# Reading the interface of a DUF7079 minibinder

The starting design is an 85-residue minibinder whose three helices sit against the helices and loops of a DUF7079 domain-containing protein from Xanthomonadales.

Target: MRPPSEDIDDRAPVWDWMQQVWMDTDPAILLPAIARACAESKYTLDELEAIFWNEVRPAVSFNLGLSPVPEWAGFDIAWLKARVLRTSRFGKPLPRRWLHPYASGWWTTLRAAIVRCRDACDAR

Starting design: SEEEETKAFQRFLVTEMIEFVEEKLANNKRADDVDKKFLRKMLKDLRKIKKNADKLSEDEFYDAIEKIFKKTAKHRPKRKERLAQ

Binder helix 1 lays hydrophobic side chains on target Phe62, Leu66 and Phe90, and its Glu16 pairs with target Arg83 and Arg86. Helix 3 covers target Trp98, while helix 2 and the loop before it meet the target loop around Pro68 and Val69.

All structures and binding outcomes here are computational estimates, and none has been measured. Each mutant is made by editing the incumbent, the best binder so far, and is compared with it.

## Alanine 31 to leucine

Problem: What does a larger hydrophobic residue do in the binder's loop?

Solution: The edit is predicted to strengthen binding and is kept. Alanine only grazes target Val69, whereas leucine packs against it, probably burying more nonpolar surface. Binder Lys24 also gains a salt bridge to target Glu71.

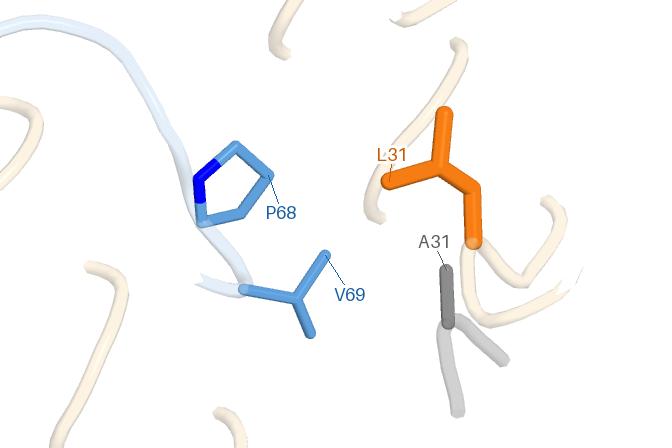
Alanine 31 to leucine near target Pro68 and Val69, with the old side chain gray, the new one orange and target residues blue. Only one of the repeated predictions is pictured each time, with dashes for its possible hydrogen bonds; the description keeps to bonds found in a majority of the models.

## Arginine 76 to isoleucine

Problem: Does helix 3 need a charge here?

Solution: Predicted binding is essentially unchanged, so the incumbent stays. Isoleucine loses arginine's packing and backbone hydrogen bond with target Leu64 but still rests on target Pro68 and Pro70. Binder Lys80 gains a salt bridge to target Asp24, which may compensate.

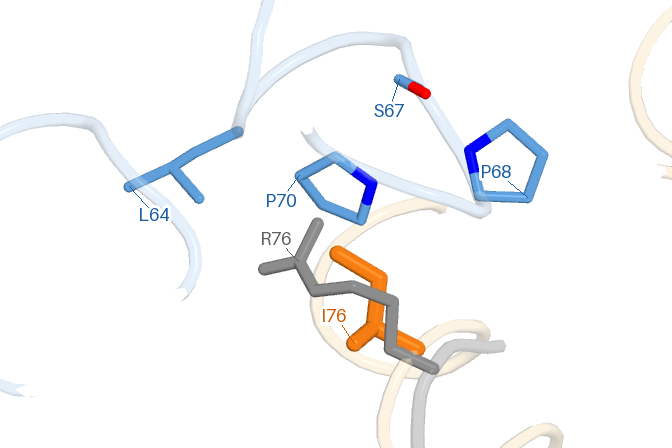
Arginine 76 to isoleucine beside target Leu64, Ser67, Pro68 and Pro70.

## Asparagine 28 to methionine

Problem: How does a greasier side chain fare at this loop position?

Solution: This mutant is predicted to weaken binding and is dropped. Asparagine hardly reaches target Val69, while methionine packs on target Val69 and Trp72. However, binder Arg30 loses its Val69 packing and binder Lys24 its salt bridge, so methionine may crowd its neighbours.

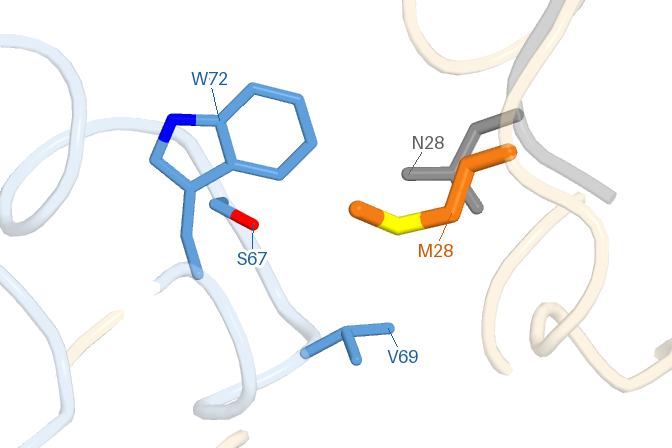
Asparagine 28 to methionine beside target Ser67, Val69 and Trp72.

## Leucine 13 to lysine, methionine 17 to phenylalanine, leucine 39 to arginine, tyrosine 62 to tryptophan

Problem: What follows from adding charge and bulk across the helices?

Solution: Predicted binding is sharply reduced, and the incumbent stands. The original residues pack on target Leu94, Phe62, Leu66, Pro68, Pro95 and Trp98. Charges probably suit this nonpolar surface poorly, but the mutant has no reliable modelled placement, and no single edit can be blamed.

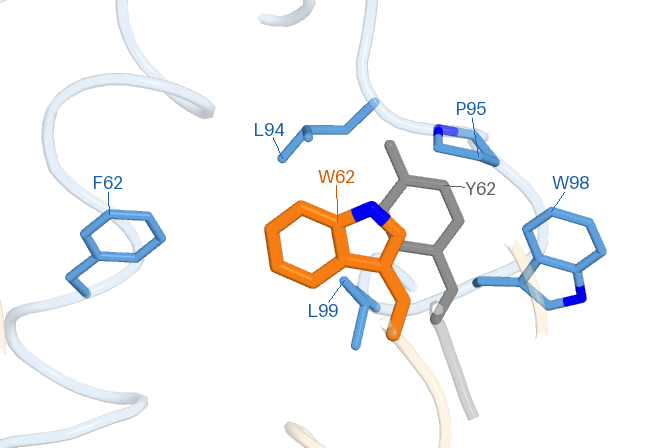
Tyrosine 62 to tryptophan near target Phe62, Leu94, Pro95, Trp98 and Leu99, with the mutant laid onto the earlier pose.

## Leucine 39 to glutamine, methionine 42 to arginine

Problem: Can helix 2 take a more polar face?

Solution: The pair is predicted to weaken binding and is discarded. Glutamine retains leucine's contact with target Pro68, but arginine gives up methionine's packing on target Leu66. Lost hydrophobic cover is a plausible cause, though the edits are not separated.

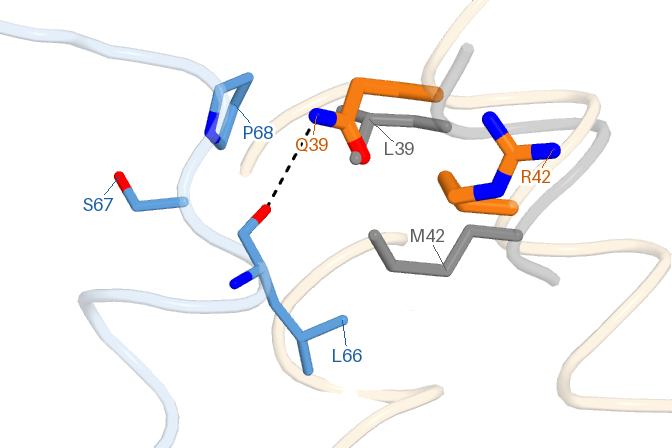
Leucine 39 to glutamine and methionine 42 to arginine near target Leu66, Ser67 and Pro68.

## Threonine 6 to asparagine, methionine 17 to alanine

Problem: What comes of this pair in helix 1?

Solution: Predicted binding is improved, and both edits carry forward. Asparagine hydrogen-bonds to target Lys92, as threonine does. Alanine keeps methionine's contact with target Phe62 but not Leu66. The contacts do not explain the gain, and neither edit can take sole credit.

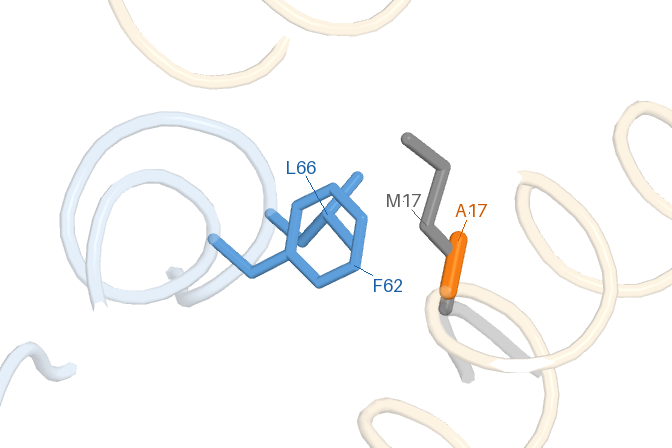
Methionine 17 to alanine beside target Phe62 and Leu66.

## Glutamate 16 to phenylalanine, arginine 79 to aspartate

Problem: How do a ring in helix 1 and a charge reversal in helix 3 fare?

Solution: Together they are predicted to weaken binding greatly, and both are dropped. Phenylalanine packs on target Phe62, Arg83, Arg86 and Thr87 but forfeits glutamate's salt bridges to those arginines. Aspartate loses arginine's contact with target Val69 and lies near the like-charged target Asp24. Either electrostatic change could be costly.

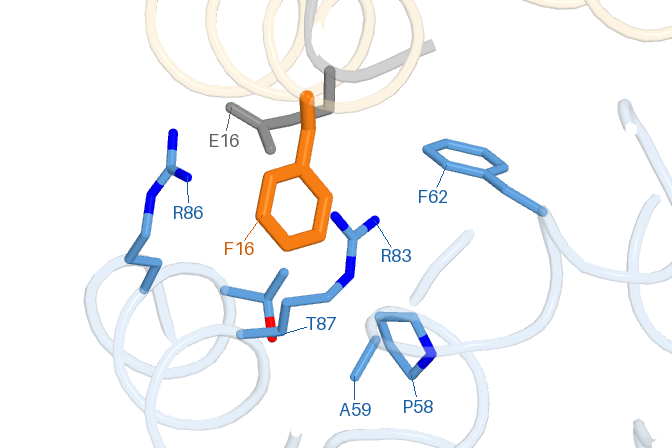
Glutamate 16 to phenylalanine among target Pro58, Ala59, Phe62, Arg83, Arg86 and Thr87.

## Histidine 75 to tyrosine

Problem: Does the choice of ring matter here in helix 3?

Solution: Tyrosine is predicted to strengthen binding and joins the incumbent. Both residues pack on target Pro68. Aromatic faces stack well against proline, so the larger ring may cover it better.

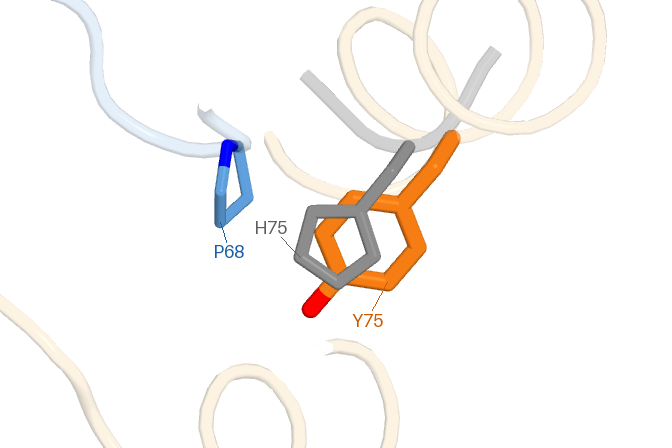
Histidine 75 to tyrosine beside target Pro68.

## Lysine 24 to glutamine

Problem: What happens when this helix 1 position turns neutral?

Solution: Predicted binding falls steeply, and the edit is set aside. Lysine's salt bridge to target Glu71 disappears, and glutamine only brushes target Ser67. In this setting, it apparently offers little in exchange.

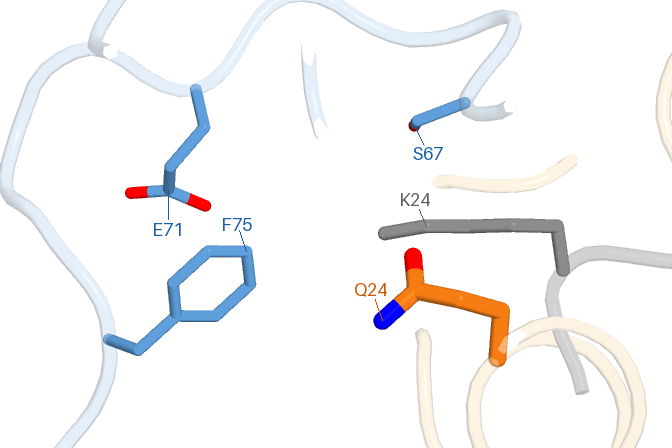
Lysine 24 to glutamine near target Ser67, Glu71 and Phe75.

## Aspartate 59 to glutamate

Problem: What does a longer acid do in helix 3?

Solution: Predicted binding stays about the same, and aspartate remains. Both acids form a salt bridge with target Arg97, whose flexible side chain probably accommodates either length. An added backbone hydrogen bond to that arginine brings no evident benefit.

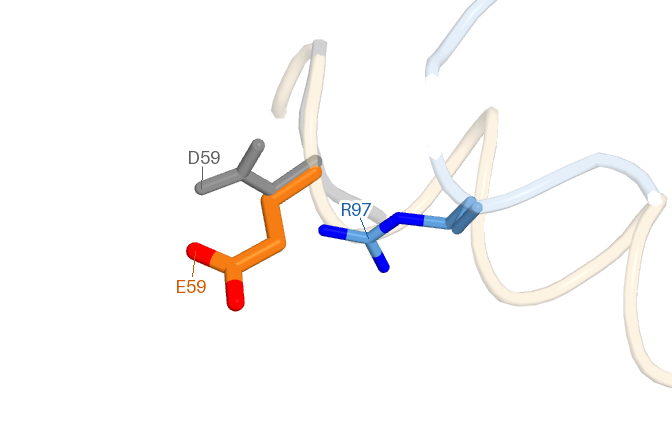
Aspartate 59 to glutamate beside target Arg97.

## Aspartate 35 to asparagine

Problem: How does an amide compare with an acid in helix 2?

Solution: Predicted binding is greatly reduced, so the incumbent holds. Aspartate skims target Pro68 and Val69, while asparagine packs on Pro68. That local change does not explain the loss, although binder Asp59 and Tyr62 both let go of target Arg97.

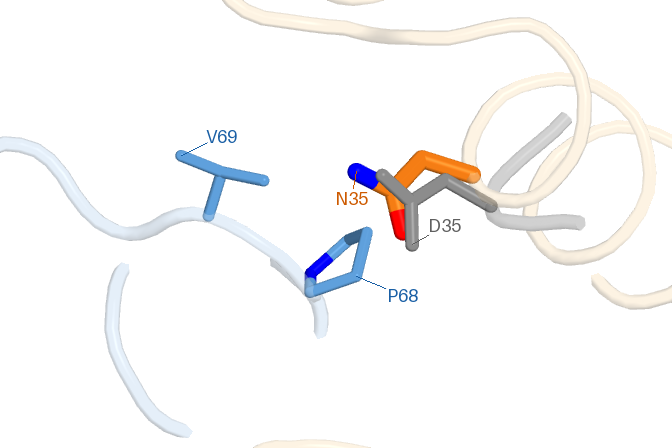
Aspartate 35 to asparagine beside target Pro68 and Val69.

## Phenylalanine 9 to tyrosine, lysine 24 to glutamine, arginine 76 to lysine, proline 77 to valine

Problem: What does this combination in helices 1 and 3 do?

Solution: The mutant is predicted to strengthen binding and becomes the incumbent. Tyrosine keeps the packing on target Phe90 and Lys92 and adds a hydrogen bond to the target Pro93 backbone. Glutamine trades the target Glu71 salt bridge for a hydrogen bond to target Ser67. Lys76 retains arginine's links to target Leu64 and Pro68, but not Ser67 or Pro70. Neither residue at 77 makes lasting contact. Credit cannot be divided, but glutamine 24, costly alone, is tolerated in this company.

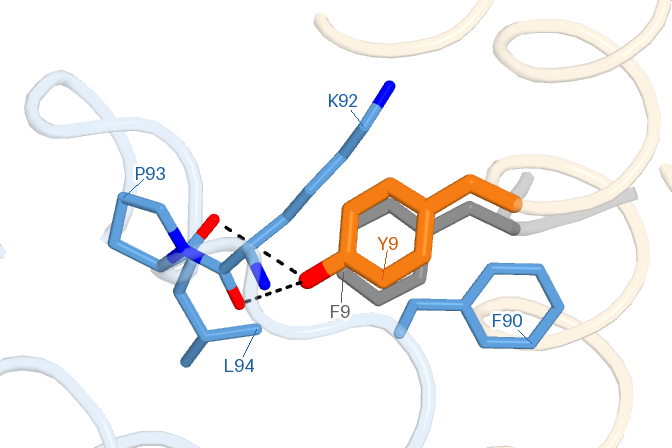
Phenylalanine 9 to tyrosine near target Phe90, Lys92, Pro93 and Leu94.

## Phenylalanine 69 to lysine

Problem: Can a flexible, charged chain replace this helix 3 ring?

Solution: The edit is predicted to weaken binding severely and is rejected. Phenylalanine nestles among target Phe62, Gly65, Leu66, Trp98 and Leu99. Lysine keeps only the Gly65 packing and hydrogen-bonds to the target Ser61 backbone, probably leaving the hydrophobic patch underfilled.

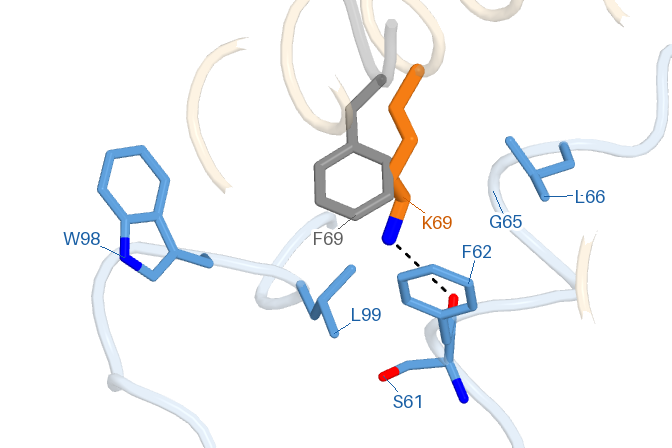
Phenylalanine 69 to lysine among target Ser61, Phe62, Gly65, Leu66, Trp98 and Leu99.

## Arginine 30 to glutamate

Problem: What does reversing this loop charge do?

Solution: Predicted binding drops sharply, and arginine stays. It packs on target Val69 and hydrogen-bonds to the backbone of target Val69 and Pro70. Glutamate cannot donate to backbone carbonyls and makes only glancing contact, which likely accounts for the loss.

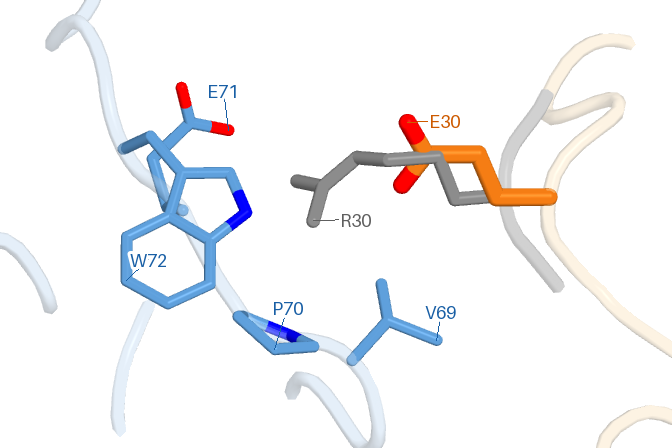
Arginine 30 to glutamate near target Val69, Pro70, Glu71 and Trp72.

## Phenylalanine 12 to aspartate

Problem: How does an acid compare with a ring here in helix 1?

Solution: Aspartate is predicted to weaken binding greatly and is not kept. It forms a salt bridge with target Arg86 but abandons phenylalanine's packing on target Arg86, Thr87, Arg89 and Phe90. The ion pair seems a poor exchange for that broad surface.

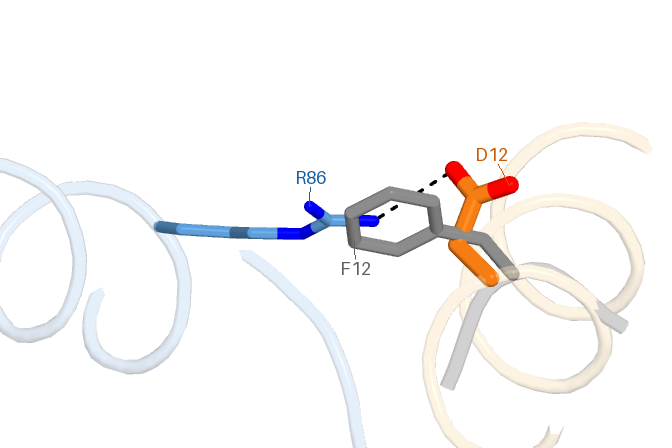
Phenylalanine 12 to aspartate beside target Arg86, with the old binder laid onto the new pose.

## Leucine 39 to lysine, glutamate 66 to glutamine, phenylalanine 69 to methionine, lysine 76 to asparagine

Problem: What comes of these edits in helices 2 and 3?

Solution: Predicted binding is much reduced, and none is retained. Binder positions 39 and 76 still touch target Pro68, but glutamine loses the salt bridge to target Arg97, and methionine misses target Leu66, Trp98 and Leu99. Thinner packing at 69 echoes the lysine mutant, though the cause is not isolated.

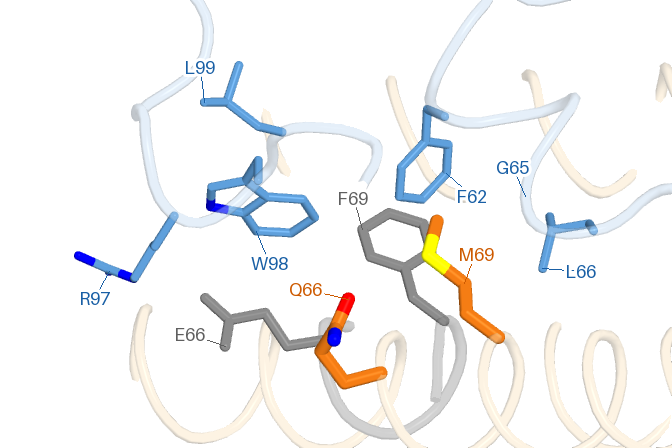
Phenylalanine 69 to methionine and glutamate 66 to glutamine near target Phe62, Gly65, Leu66, Arg97, Trp98 and Leu99.

## Arginine 30 to tryptophan

Problem: How does a large aromatic fare in the binder's loop?

Solution: A large loss of binding is predicted, leaving the incumbent in place. Tryptophan scarcely meets target Val69 and lacks arginine's backbone hydrogen bonds. Because a neutral residue also fares badly, charge repulsion is unlikely to be the whole story here.

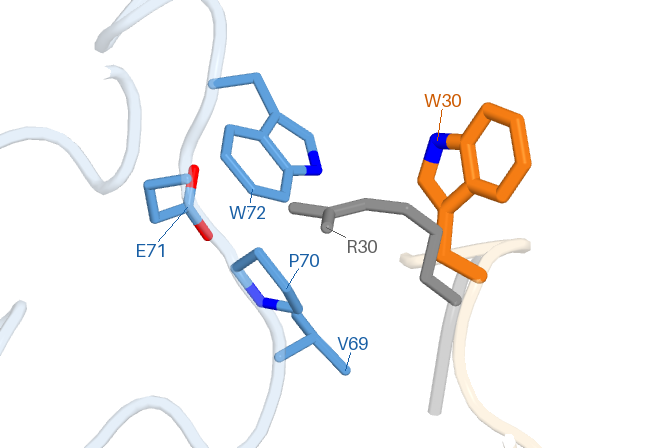
Arginine 30 to tryptophan near target Val69, Pro70, Glu71 and Trp72.

## Glutamate 16 to aspartate

Problem: Does the length of this helix 1 acid matter?

Solution: Shortening it is predicted to weaken binding greatly, so glutamate stays. The salt bridges to target Arg83 and Arg86 survive, but the packing on target Arg86 and Thr87 goes. Glutamate probably supplies reach as well as charge.

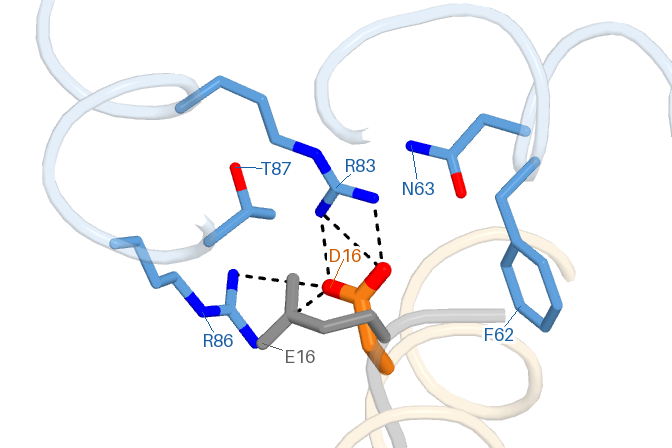
Glutamate 16 to aspartate among target Phe62, Asn63, Arg83, Arg86 and Thr87.

## Alanine 17 to serine, arginine 30 to lysine, leucine 39 to serine, glutamate 66 to methionine

Problem: What does this set, spread across the binder, do?

Solution: Predicted binding is far weaker, and the mutant is discarded. The serines largely surrender the packing on target Phe62 and Pro68. Lysine lacks arginine's hydrogen bonds to the target Val69 and Pro70 backbone, and methionine cannot pair with target Arg97. Any of these losses could contribute.

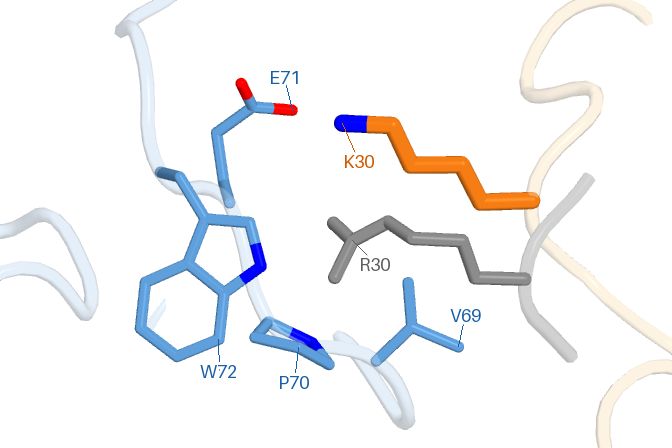
Arginine 30 to lysine near target Val69, Pro70, Glu71 and Trp72.

## The overall best design

Final design: SEEEENKAYQRFLVTEAIEFVEEQLANNKRLDDVDKKFLRKMLKDLRKIKKNADKLSEDEFYDAIEKIFKKTAKYKVKRKERLAQ

This binder carries Asn6, Tyr9, Ala17, Gln24, Leu31, Tyr75, Lys76 and Val77. Its predicted binding is far stronger than the starting design's, and its interface is modelled with confidence.

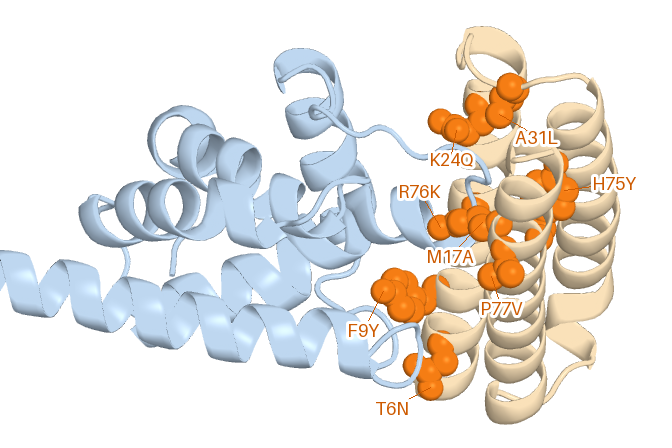
The final complex, with the target pale blue, the binder pale orange and side chains that differ from the start as orange spheres.

## What this target wants

The predictions favor aromatic cover for the target's nonpolar patches: binder Phe69 against Phe62, Leu66 and Trp98, binder Phe12 against Phe90 and its neighbours, and binder Tyr75 on Pro68. Binder Tyr9, Leu13, Phe20, Leu39, Met42 and Tyr62 extend this packing, though none is tested alone, and alanine suffices at 17.

Along the target's Val69 loop, they favor binder Leu31 for packing and binder Arg30 for backbone hydrogen bonds. Target Arg83 and Arg86 appear to need an acid of glutamate's length at binder position 16, while target Arg97 accepts either acid at 59. Binder position 76 tolerates some variety, and the choice at 24 depends on the accompanying edits.

The predictions argue against putting charges in place of binder Phe12 or Phe69, replacing Arg30, shortening Glu16, neutralizing Asp35 or placing methionine at 28. A new contact is worth judging by what the rest of the interface gives up to make it.